Side-chain substitutions in a nanobody directed at ThiS

A valine in a surface loop, its hydrophobic side chain next in sequence to an arginine, lay at the heart of the site studied here. The target was the thiamine biosynthesis protein ThiS from Corynebacterium bovis, and the binder was a nanobody of 118 residues. All structures and effects on binding described here were predicted by computation, and none was measured.

Target sequence: MERMMICTDVNGEEHCVEPATTVAELVGGIVDSTRGIAVAVDGRVLPRDRWSETLGDLRPESVDILTVVQGG

Starting nanobody: QVQLVEYGGGSVQAGGYLRLSCVASGSTSSILVTGWYRQAPGKERELVASITNVGRTRYADSVKGRFTISRDNAKNTVYLQMNSLKPEDTAVYYCAAETVPRADIPYWGQGTQVTVSS

Structure prediction before any mutation:
Amino acid sequence: MERMMICTDVNGEEHCVEPATTVAELVGGIVDSTRGIAVAVDGRVLPRDRWSETLGDLRPESVDILTVVQGG
Amino acid sequence: QVQLVEYGGGSVQAGGYLRLSCVASGSTSSILVTGWYRQAPGKERELVASITNVGRTRYADSVKGRFTISRDNAKNTVYLQMNSLKPEDTAVYYCAAETVPRADIPYWGQGTQVTVSS
């Protein structure tokens, strides 16, 4: 069985996961709730409908978990 | 809901510098990522630099060490400091903002021309 991990920077800290790990799974393991959260991959926002994509496919250098600011 | 206006373009000789400004208005608290893009004639628009709402930056390899993106939240302005300019940096430079809830469709400025001559 071939063992492979994808490591990426998440908000300044290294996280290593299996390639089949989705963005949704990665984020869910870090935050208590995904409500009010946005994700940027390599400096560009990844829309929520793409959070089913895997780290093996994306191979990101960085992931930023961003808080959506309410109003003004 | 967000309007962007670029300032600071112009003509300079190689080795020179320029500072671009992107002034945002409207629902600016909804901005997640601001980016500078450029498009040279006959080429596709490419991301040059980006900055998130928490200040993390990313640069294209072709500009690393020469360009710096920064933000002044009090002025709702994102800057691109361009040093050691080369003729291949000649392009129209666009500011773009990725926002809530339309994160997959950026708001764009109208662009500003940068021309670098030998």
């Amino acid at each position: 069985m071939e063992r492979m991990m994808i490591c990426t920077d998440v908000n300044g800290e290294e996280h290593c996961v299996e390639p089949a790990t989705t963005v949704a799974e990665l984020v869910g393991g870090i935050v208590d709730s995904t409500r009010g959260i946005a994700v940027a991959v390599d400096g560009r926002v990844l829309p929520r409908d793409r959070w089913s994509e895997t780290l093996g496919d994306l191979r990101p250098e960085s992931v930023d978990i961003l808080t959506v600011v309410q109003g003004g | 809901q967000v309007q962007l206006v670029e300032y600071g373009g112009g003509s300079v000789q190689a080795g020179g510098y320029l500072r671009l400004s992107c002034v945002a208005s409207g629902s600016t608290s909804s901005i997640l990522v601001t980016g500078w893009y450029r498009q040279a004639p006959g080429k596709e628009r490419e991301l040059v630099a980006s900055i998130t709402n928490v200040g993390r930056t990313r640069y294209a390899d072709s500009v690393k060490g020469r360009f710096t993106i920064s933000r002044d939240n009090a002025k709702n302005t994102v800057y691109l400091q361009m040093n050691s300019l080369k003729p291949e940096d000649t392009a129209v430079y666009y500011c773009a903002a990725e926002t809530v809830p339309r994160a997959d469709i950026p708001y764009w400025g109208q662009g500003t021309q940068v021309t670098v001559s030998s």

Residues were numbered sequentially along each chain, without an antibody numbering scheme. In the starting model that valine, target Val45, was surrounded by binder Leu32 and Val33 from CDR1 and Glu98 and Ala103 from CDR3, while arginines in CDR2 paired with target Asp9, Glu61 and Asp64. In each round a script made substitutions in the parent sequence, meaning the best design up to that point, and the variant was compared with that parent.

Round 1 introduced A103S, which scored about level with the starting design and was not retained. Alanine at this CDR3 position rested against target Val45, and serine did the same, while binder Ser50 gained a contact with target Gly43. The added hydroxyl found no hydrogen-bond partner on the target, suggesting that either small side chain served equally in this pose.

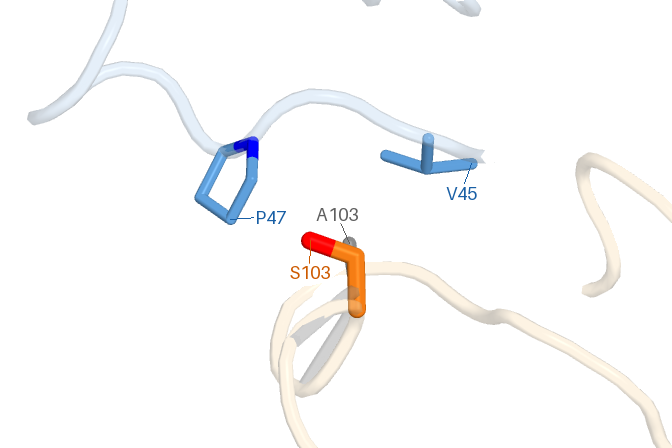
A103S is shown near target Val45 and Pro47, with the old side chain in gray, the new one in orange and target residues in blue. In every panel, a dashed line is a polar contact in that particular model; the description keeps to bonds found in a majority of the models.

In round 2, R56K+R58F scored above the parent sequence and replaced it. Both positions lay in CDR2. Lys56 preserved the salt bridges that arginine had made to target Asp9 and Asp64, although it no longer lay as closely against Asp64. At position 58, phenylalanine gave up a salt bridge to target Glu61, kept the contact with Asp42 and extended it to Gly43. Binder Asp61 also came near the like-charged target Glu61. A flat ring can lie close to the backbone at a glycine, which may have outweighed the electrostatic costs, but the gain could not be assigned to either substitution alone.

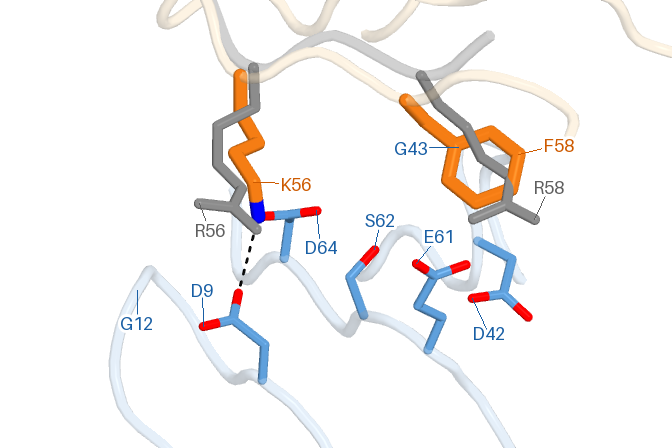
R56K+R58F is shown with target residues including Asp9, Asp42, Gly43, Glu61 and Asp64.

E98W, in round 3, scored above its parent and was carried forward. Glu98 in CDR3 had touched target Arg44 and Val45, forming a salt bridge with the former and a hydrogen bond to the backbone of the latter. Tryptophan kept only the packing against Val45, and the nanobody shifted on the target. Binder Leu32 left Val45 and picked up target Leu66 and Thr67, and binder Lys56 gained a hydrogen bond to target Ser62. The hydrogen bond from binder Tyr37 to target Arg44 disappeared, as did the close approach of binder Asp61 to target Glu61. The benefit may have come from placing a broad nonpolar ring on the valine, from the rearrangement, or from both.

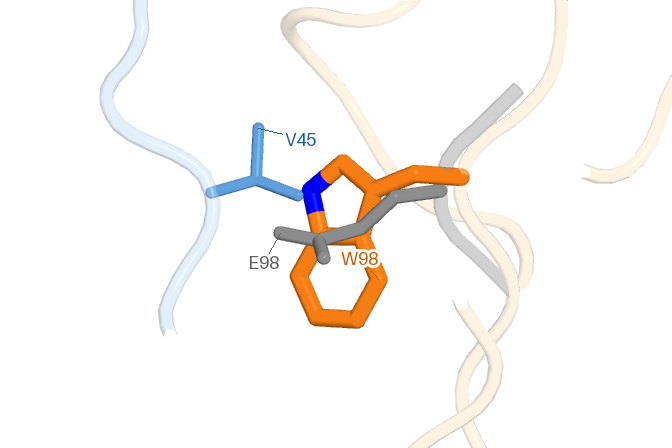
E98W is shown beside target Val45, with the old binder superimposed on the new pose.

Round 4 combined S29E+L32F in CDR1, and the variant scored far below the parent sequence. Ser29 had only grazed target Val68, and glutamate stayed similarly peripheral near Val68 and Val69. Leu32 had nestled among target Ala38, Leu66, Thr67 and Val68. Phenylalanine retained these neighbours and added Ile37, but binder Ala103 lost contact with Ala38. The ring may have been too bulky for the space, although a cost from the new charge could not be excluded.

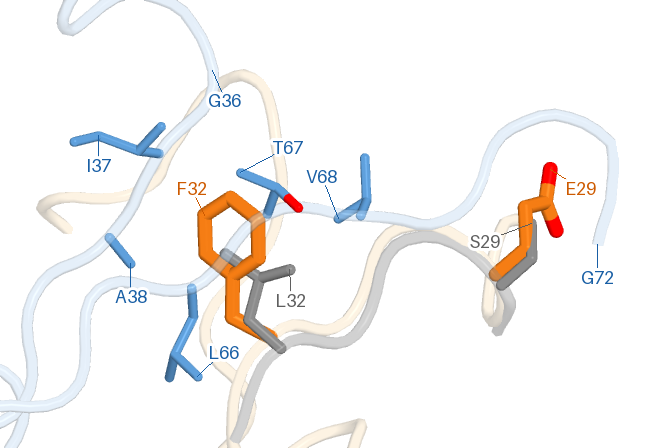
S29E+L32F is shown with target residues including Ile37, Ala38, Leu66, Thr67 and Val68.

With S30L in round 5, the design scored above the parent sequence and became the new parent. Serine and leucine at this CDR1 position each made only glancing contact with target Val68, so the contacts did not explain the improvement.

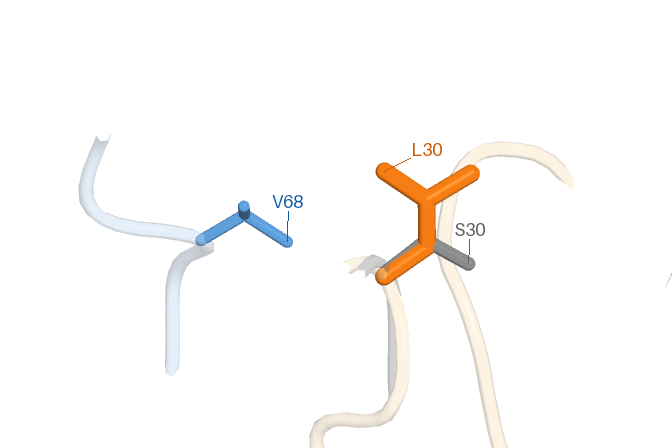
S30L is shown near target Val68.

Round 6 tested F58N, which scored far below the parent. Phe58 had covered target Asp42, Gly43 and Ser62, whereas the smaller, polar asparagine reached only Asp42 and Gly43. This single substitution showed that phenylalanine mattered in the current design, probably because its broad face spanned more of the target's loop surface.

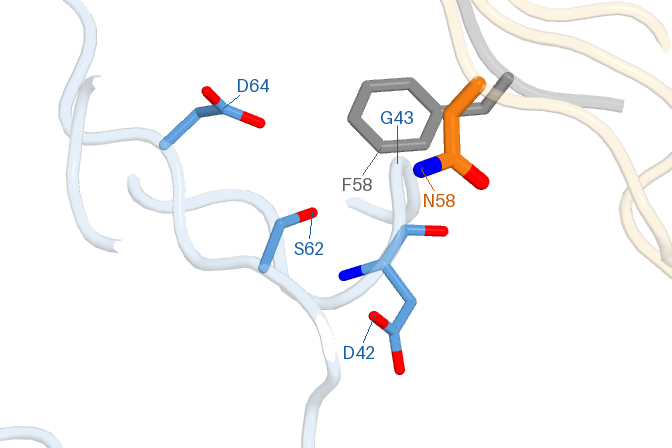
F58N is shown with target Asp42, Gly43, Ser62 and Asp64.

The T52S variant of round 7 scored far below the parent sequence. Both threonine and serine at this CDR2 position contacted target Leu66, but the hydrogen bond between binder Lys56 and target Ser62 was lost. Serine lacks only a methyl group, so the branched shape of threonine may have improved the fit against Leu66 and steadied the surrounding loop.

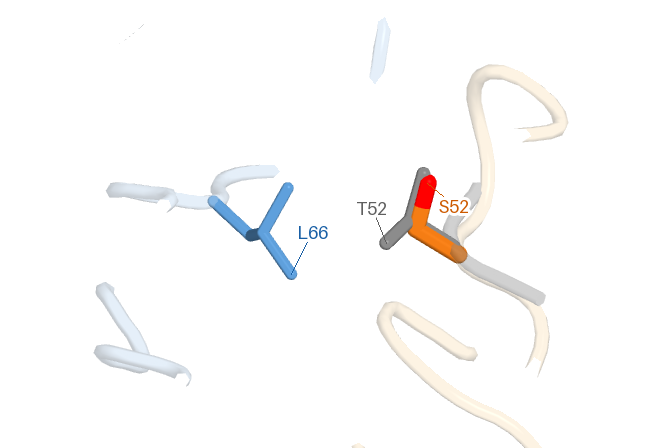
T52S is shown beside target Leu66.

In round 8, S50R scored far below the parent. Ser50 in CDR2 had formed a hydrogen bond to the backbone of target Gly43. The arginine variant could not be placed reliably on the target, leaving its contacts unknown. A plausible inference was that a long, charged side chain did not fit where serine had approached the backbone so closely.

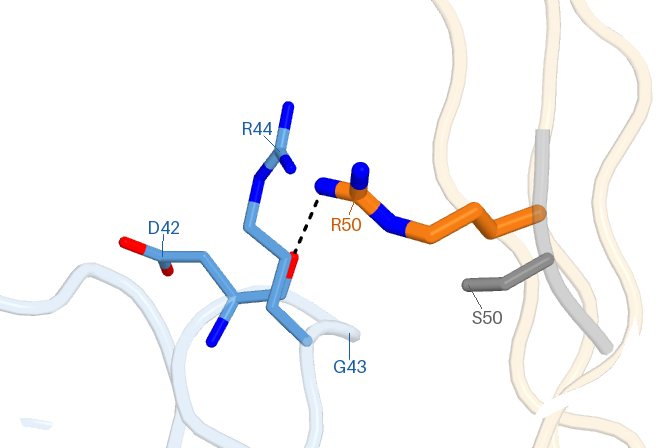
S50R is shown with target Asp42, Gly43 and Arg44.

Round 9 paired L32Y+A103V, and together they scored far below the parent sequence. Tyr32 kept the neighbours of leucine, reached target Ile37 and formed a hydrogen bond to the backbone of Gly36. Ala103 had sat against target Ala38, but valine only skimmed Ala38 and Val45, and binder Val100 came away from Gly36. As in round 4, an aromatic residue at position 32 coincided with a loss of CDR3 contact. This suggested crowding, though either enlarged side chain could have caused it.

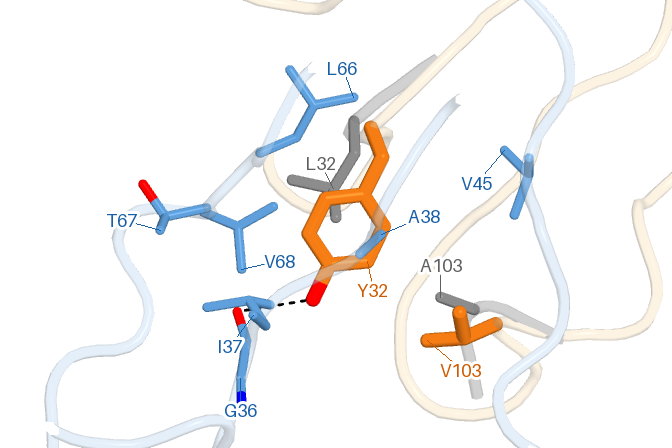
L32Y+A103V is shown with target residues including Gly36, Ile37, Ala38, Val45 and Leu66.

T52D followed in round 10 and scored far below the parent. The nanobody adopted a different pose, in which Asp52 lay against target Val45 instead of Leu66. A carboxylate is costly to remove from water and place beside a leucine. Taken with the serine result, this suggested that the position favored the neutral, partly nonpolar side chain of threonine.

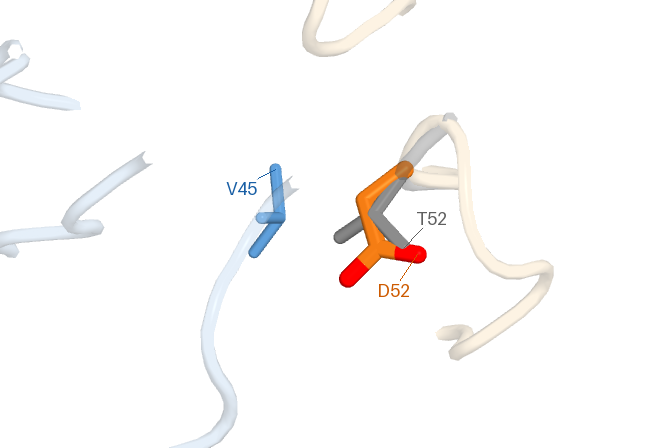
T52D is shown near target Val45, with the old binder superimposed on the new pose.

Round 11 introduced K56I, and the design scored far below the parent sequence. Lysine had formed salt bridges with target Asp9 and Asp64 and a hydrogen bond with Ser62. Isoleucine, shorter and uncharged, retained only a marginal contact with Asp64, and binder Phe58 also lost touch with Ser62. Since both arginine and lysine had paired with these aspartates, a positive charge on a long side chain appeared to be the important feature.

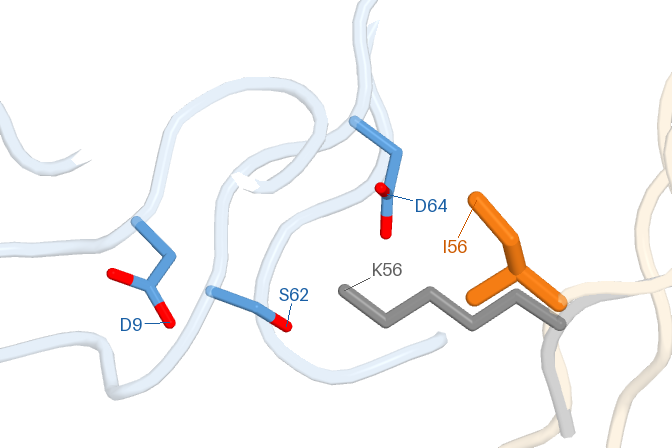
K56I is shown with target Asp9, Ser62 and Asp64.

In round 12 the substitution was D104E, which scored below the parent. Asp104 in CDR3 had rested on target Pro47 and formed a hydrogen bond with the backbone of Arg48. Glutamate contacted both residues but exchanged that hydrogen bond for a salt bridge with Arg48. A pairing between flexible side chains may have been worth less than the short link to the backbone that it replaced.

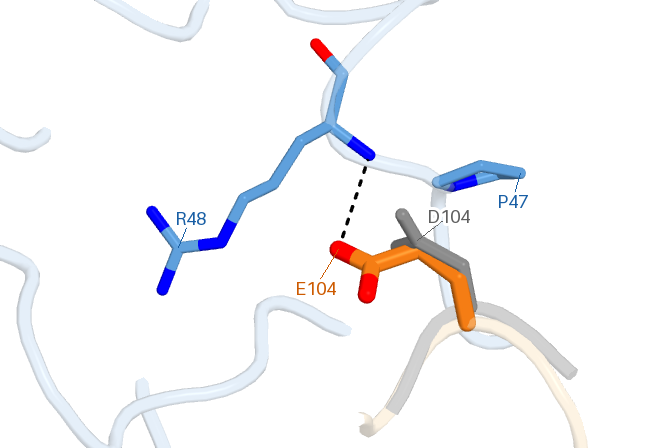
D104E is shown with target Pro47 and Arg48.

L32P, tested in round 13, scored far below the parent sequence. Of the target patch formed by Ala38, Leu66, Thr67 and Val68, proline touched only Leu66, and a new contact between binder Val100 and target Ile37 did not compensate. Proline probably lacked the necessary reach, and its ring may also have constrained the CDR1 backbone.

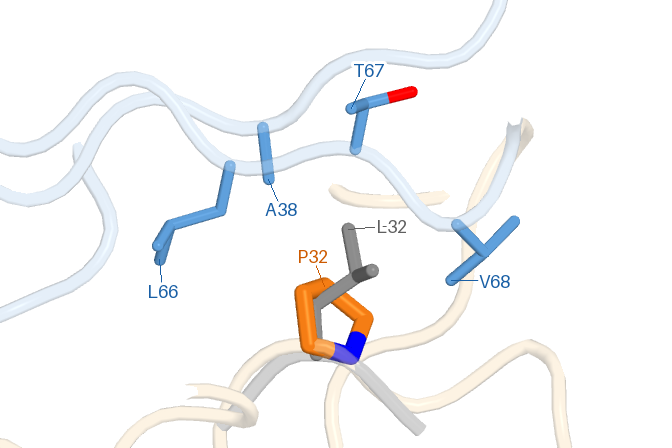
L32P is shown with target Ala38, Leu66, Thr67 and Val68.

Round 14 made L32Q at the same position, and this variant scored far below the parent. Glutamine likewise kept target Leu66 while losing Ala38, Thr67 and Val68. Because it is close to leucine in size, the result pointed to nonpolar character and branching, in addition to length, as the properties that suited this patch.

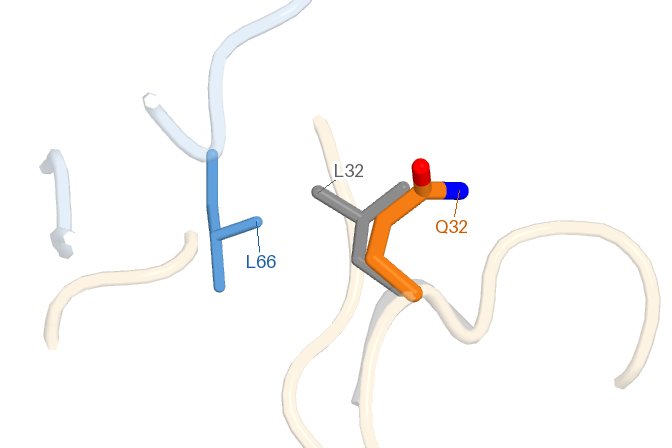
L32Q is shown beside target Leu66, with the old binder superimposed on the new pose.

With W98R in round 15, the design scored far below the parent sequence. Arginine still lay against target Val45, as tryptophan had, but the surrounding contacts changed. Binder Val33 moved from Val45 to target Leu66, binder Leu32 lost target Ala38, and binder Phe58 lost target Ser62. Tryptophan had now outscored both an acidic and a basic residue, consistent with a rigid, uncharged ring suiting the valine and supporting the neighbouring packing.

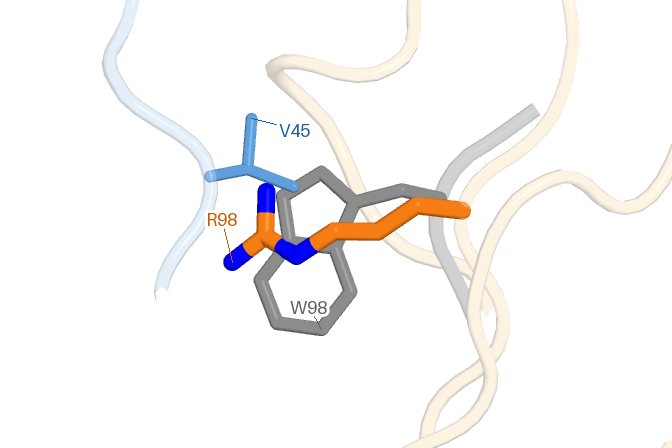
W98R is shown beside target Val45.

The N53Q variant of round 16 scored below the parent. Asn53 in CDR2 had formed a hydrogen bond to the backbone of target Thr67. Glutamine kept this bond and added a contact with Leu66, so the contacts alone did not account for the decline. The longer side chain may have been more costly to hold in place.

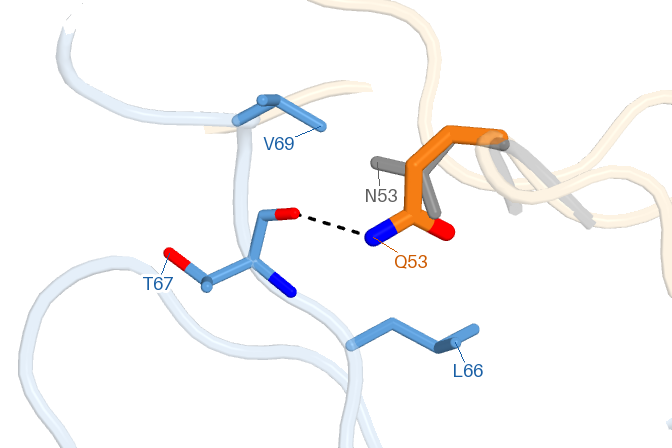
N53Q is shown with target Leu66, Thr67 and Val69.

Round 17 tested L32R, which scored far below the parent sequence. Arginine maintained contact with target Ala38, Leu66 and Thr67 and added a hydrogen bond to the Thr67 backbone, but lost Val68. Elsewhere, binder Asn53 reached target Val69 and binder Val100 reached target Ile37. These additions presumably could not repay the cost of bringing a charge onto a largely nonpolar surface.

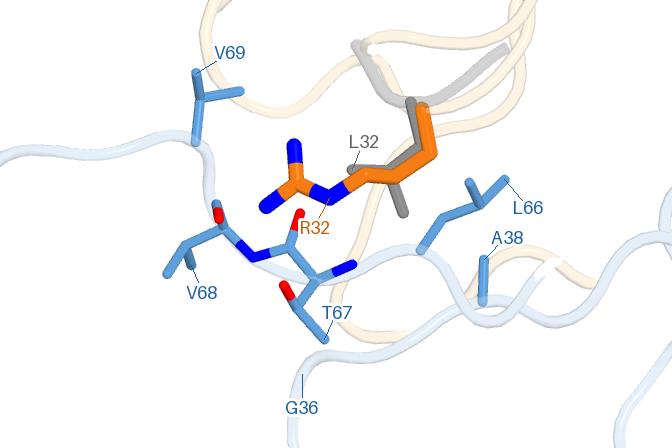
L32R is shown with target Gly36, Ala38, Leu66, Thr67, Val68 and Val69.

In round 18, N53Y+V100Y scored far below the parent. Tyr53 preserved the hydrogen bond to the backbone of target Thr67 and also touched Leu66, while Tyr100 in CDR3 kept the contact of valine with target Gly36 and added Val68. However, binder Leu32 lost target Ala38 and Val68, and binder Asp104 lost target Pro47. The larger rings seemed to gain their contacts at the expense of existing ones, although their separate effects were not resolved.

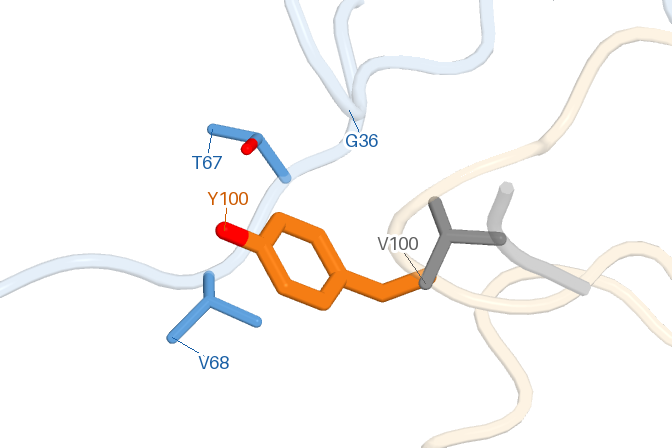
V100Y is shown with target Gly36, Thr67 and Val68.

The best design overall was therefore the parent established in round 5, carrying S30L+R56K+R58F+E98W. It scored far above the starting nanobody, and its interface was predicted with moderate confidence.

Final nanobody: QVQLVEYGGGSVQAGGYLRLSCVASGSTSLILVTGWYRQAPGKERELVASITNVGKTFYADSVKGRFTISRDNAKNTVYLQMNSLKPEDTAVYYCAAWTVPRADIPYWGQGTQVTVSS

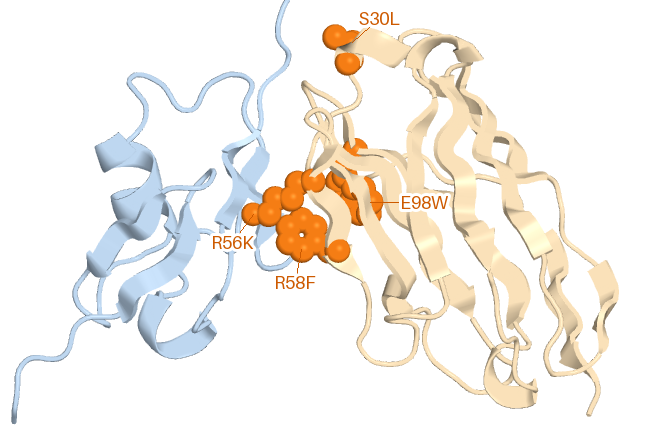
The whole final complex is shown with the target in pale blue, the binder in pale orange and the side chains that differ from the start as orange spheres.

Against this target, the predictions favored well-fitted nonpolar side chains supported by specific polar links. The nonpolar contacts came from leucine at binder position 32 on the target patch of Ala38, Leu66, Thr67 and Val68, tryptophan at 98 on Val45, phenylalanine at 58 across Asp42, Gly43 and Ser62, and threonine at 52 beside Leu66. They also favored a positive side chain at binder position 56 for target Asp9 and Asp64, and the short polar binder residues Ser50, Asn53 and Asp104 for the target backbone at Gly43, Thr67 and Arg48, respectively. Leucine was preferred to serine at binder position 30 for no evident structural reason, and serine matched alanine at 103 in the starting pose.

The predictions disfavored proline, glutamine or arginine at binder position 32, charge at 52 or 98, smaller side chains at 52 or 58, loss of the charge at 56, and lengthening of the residues bonded to the target backbone. Aromatic rings at 32, 53 and 100 also fared poorly, though they were tested only in combination. Several variants gained contacts and still scored below their parent, so matching the size and polarity of each part of the site appeared to matter more for predicted binding than touching more of it.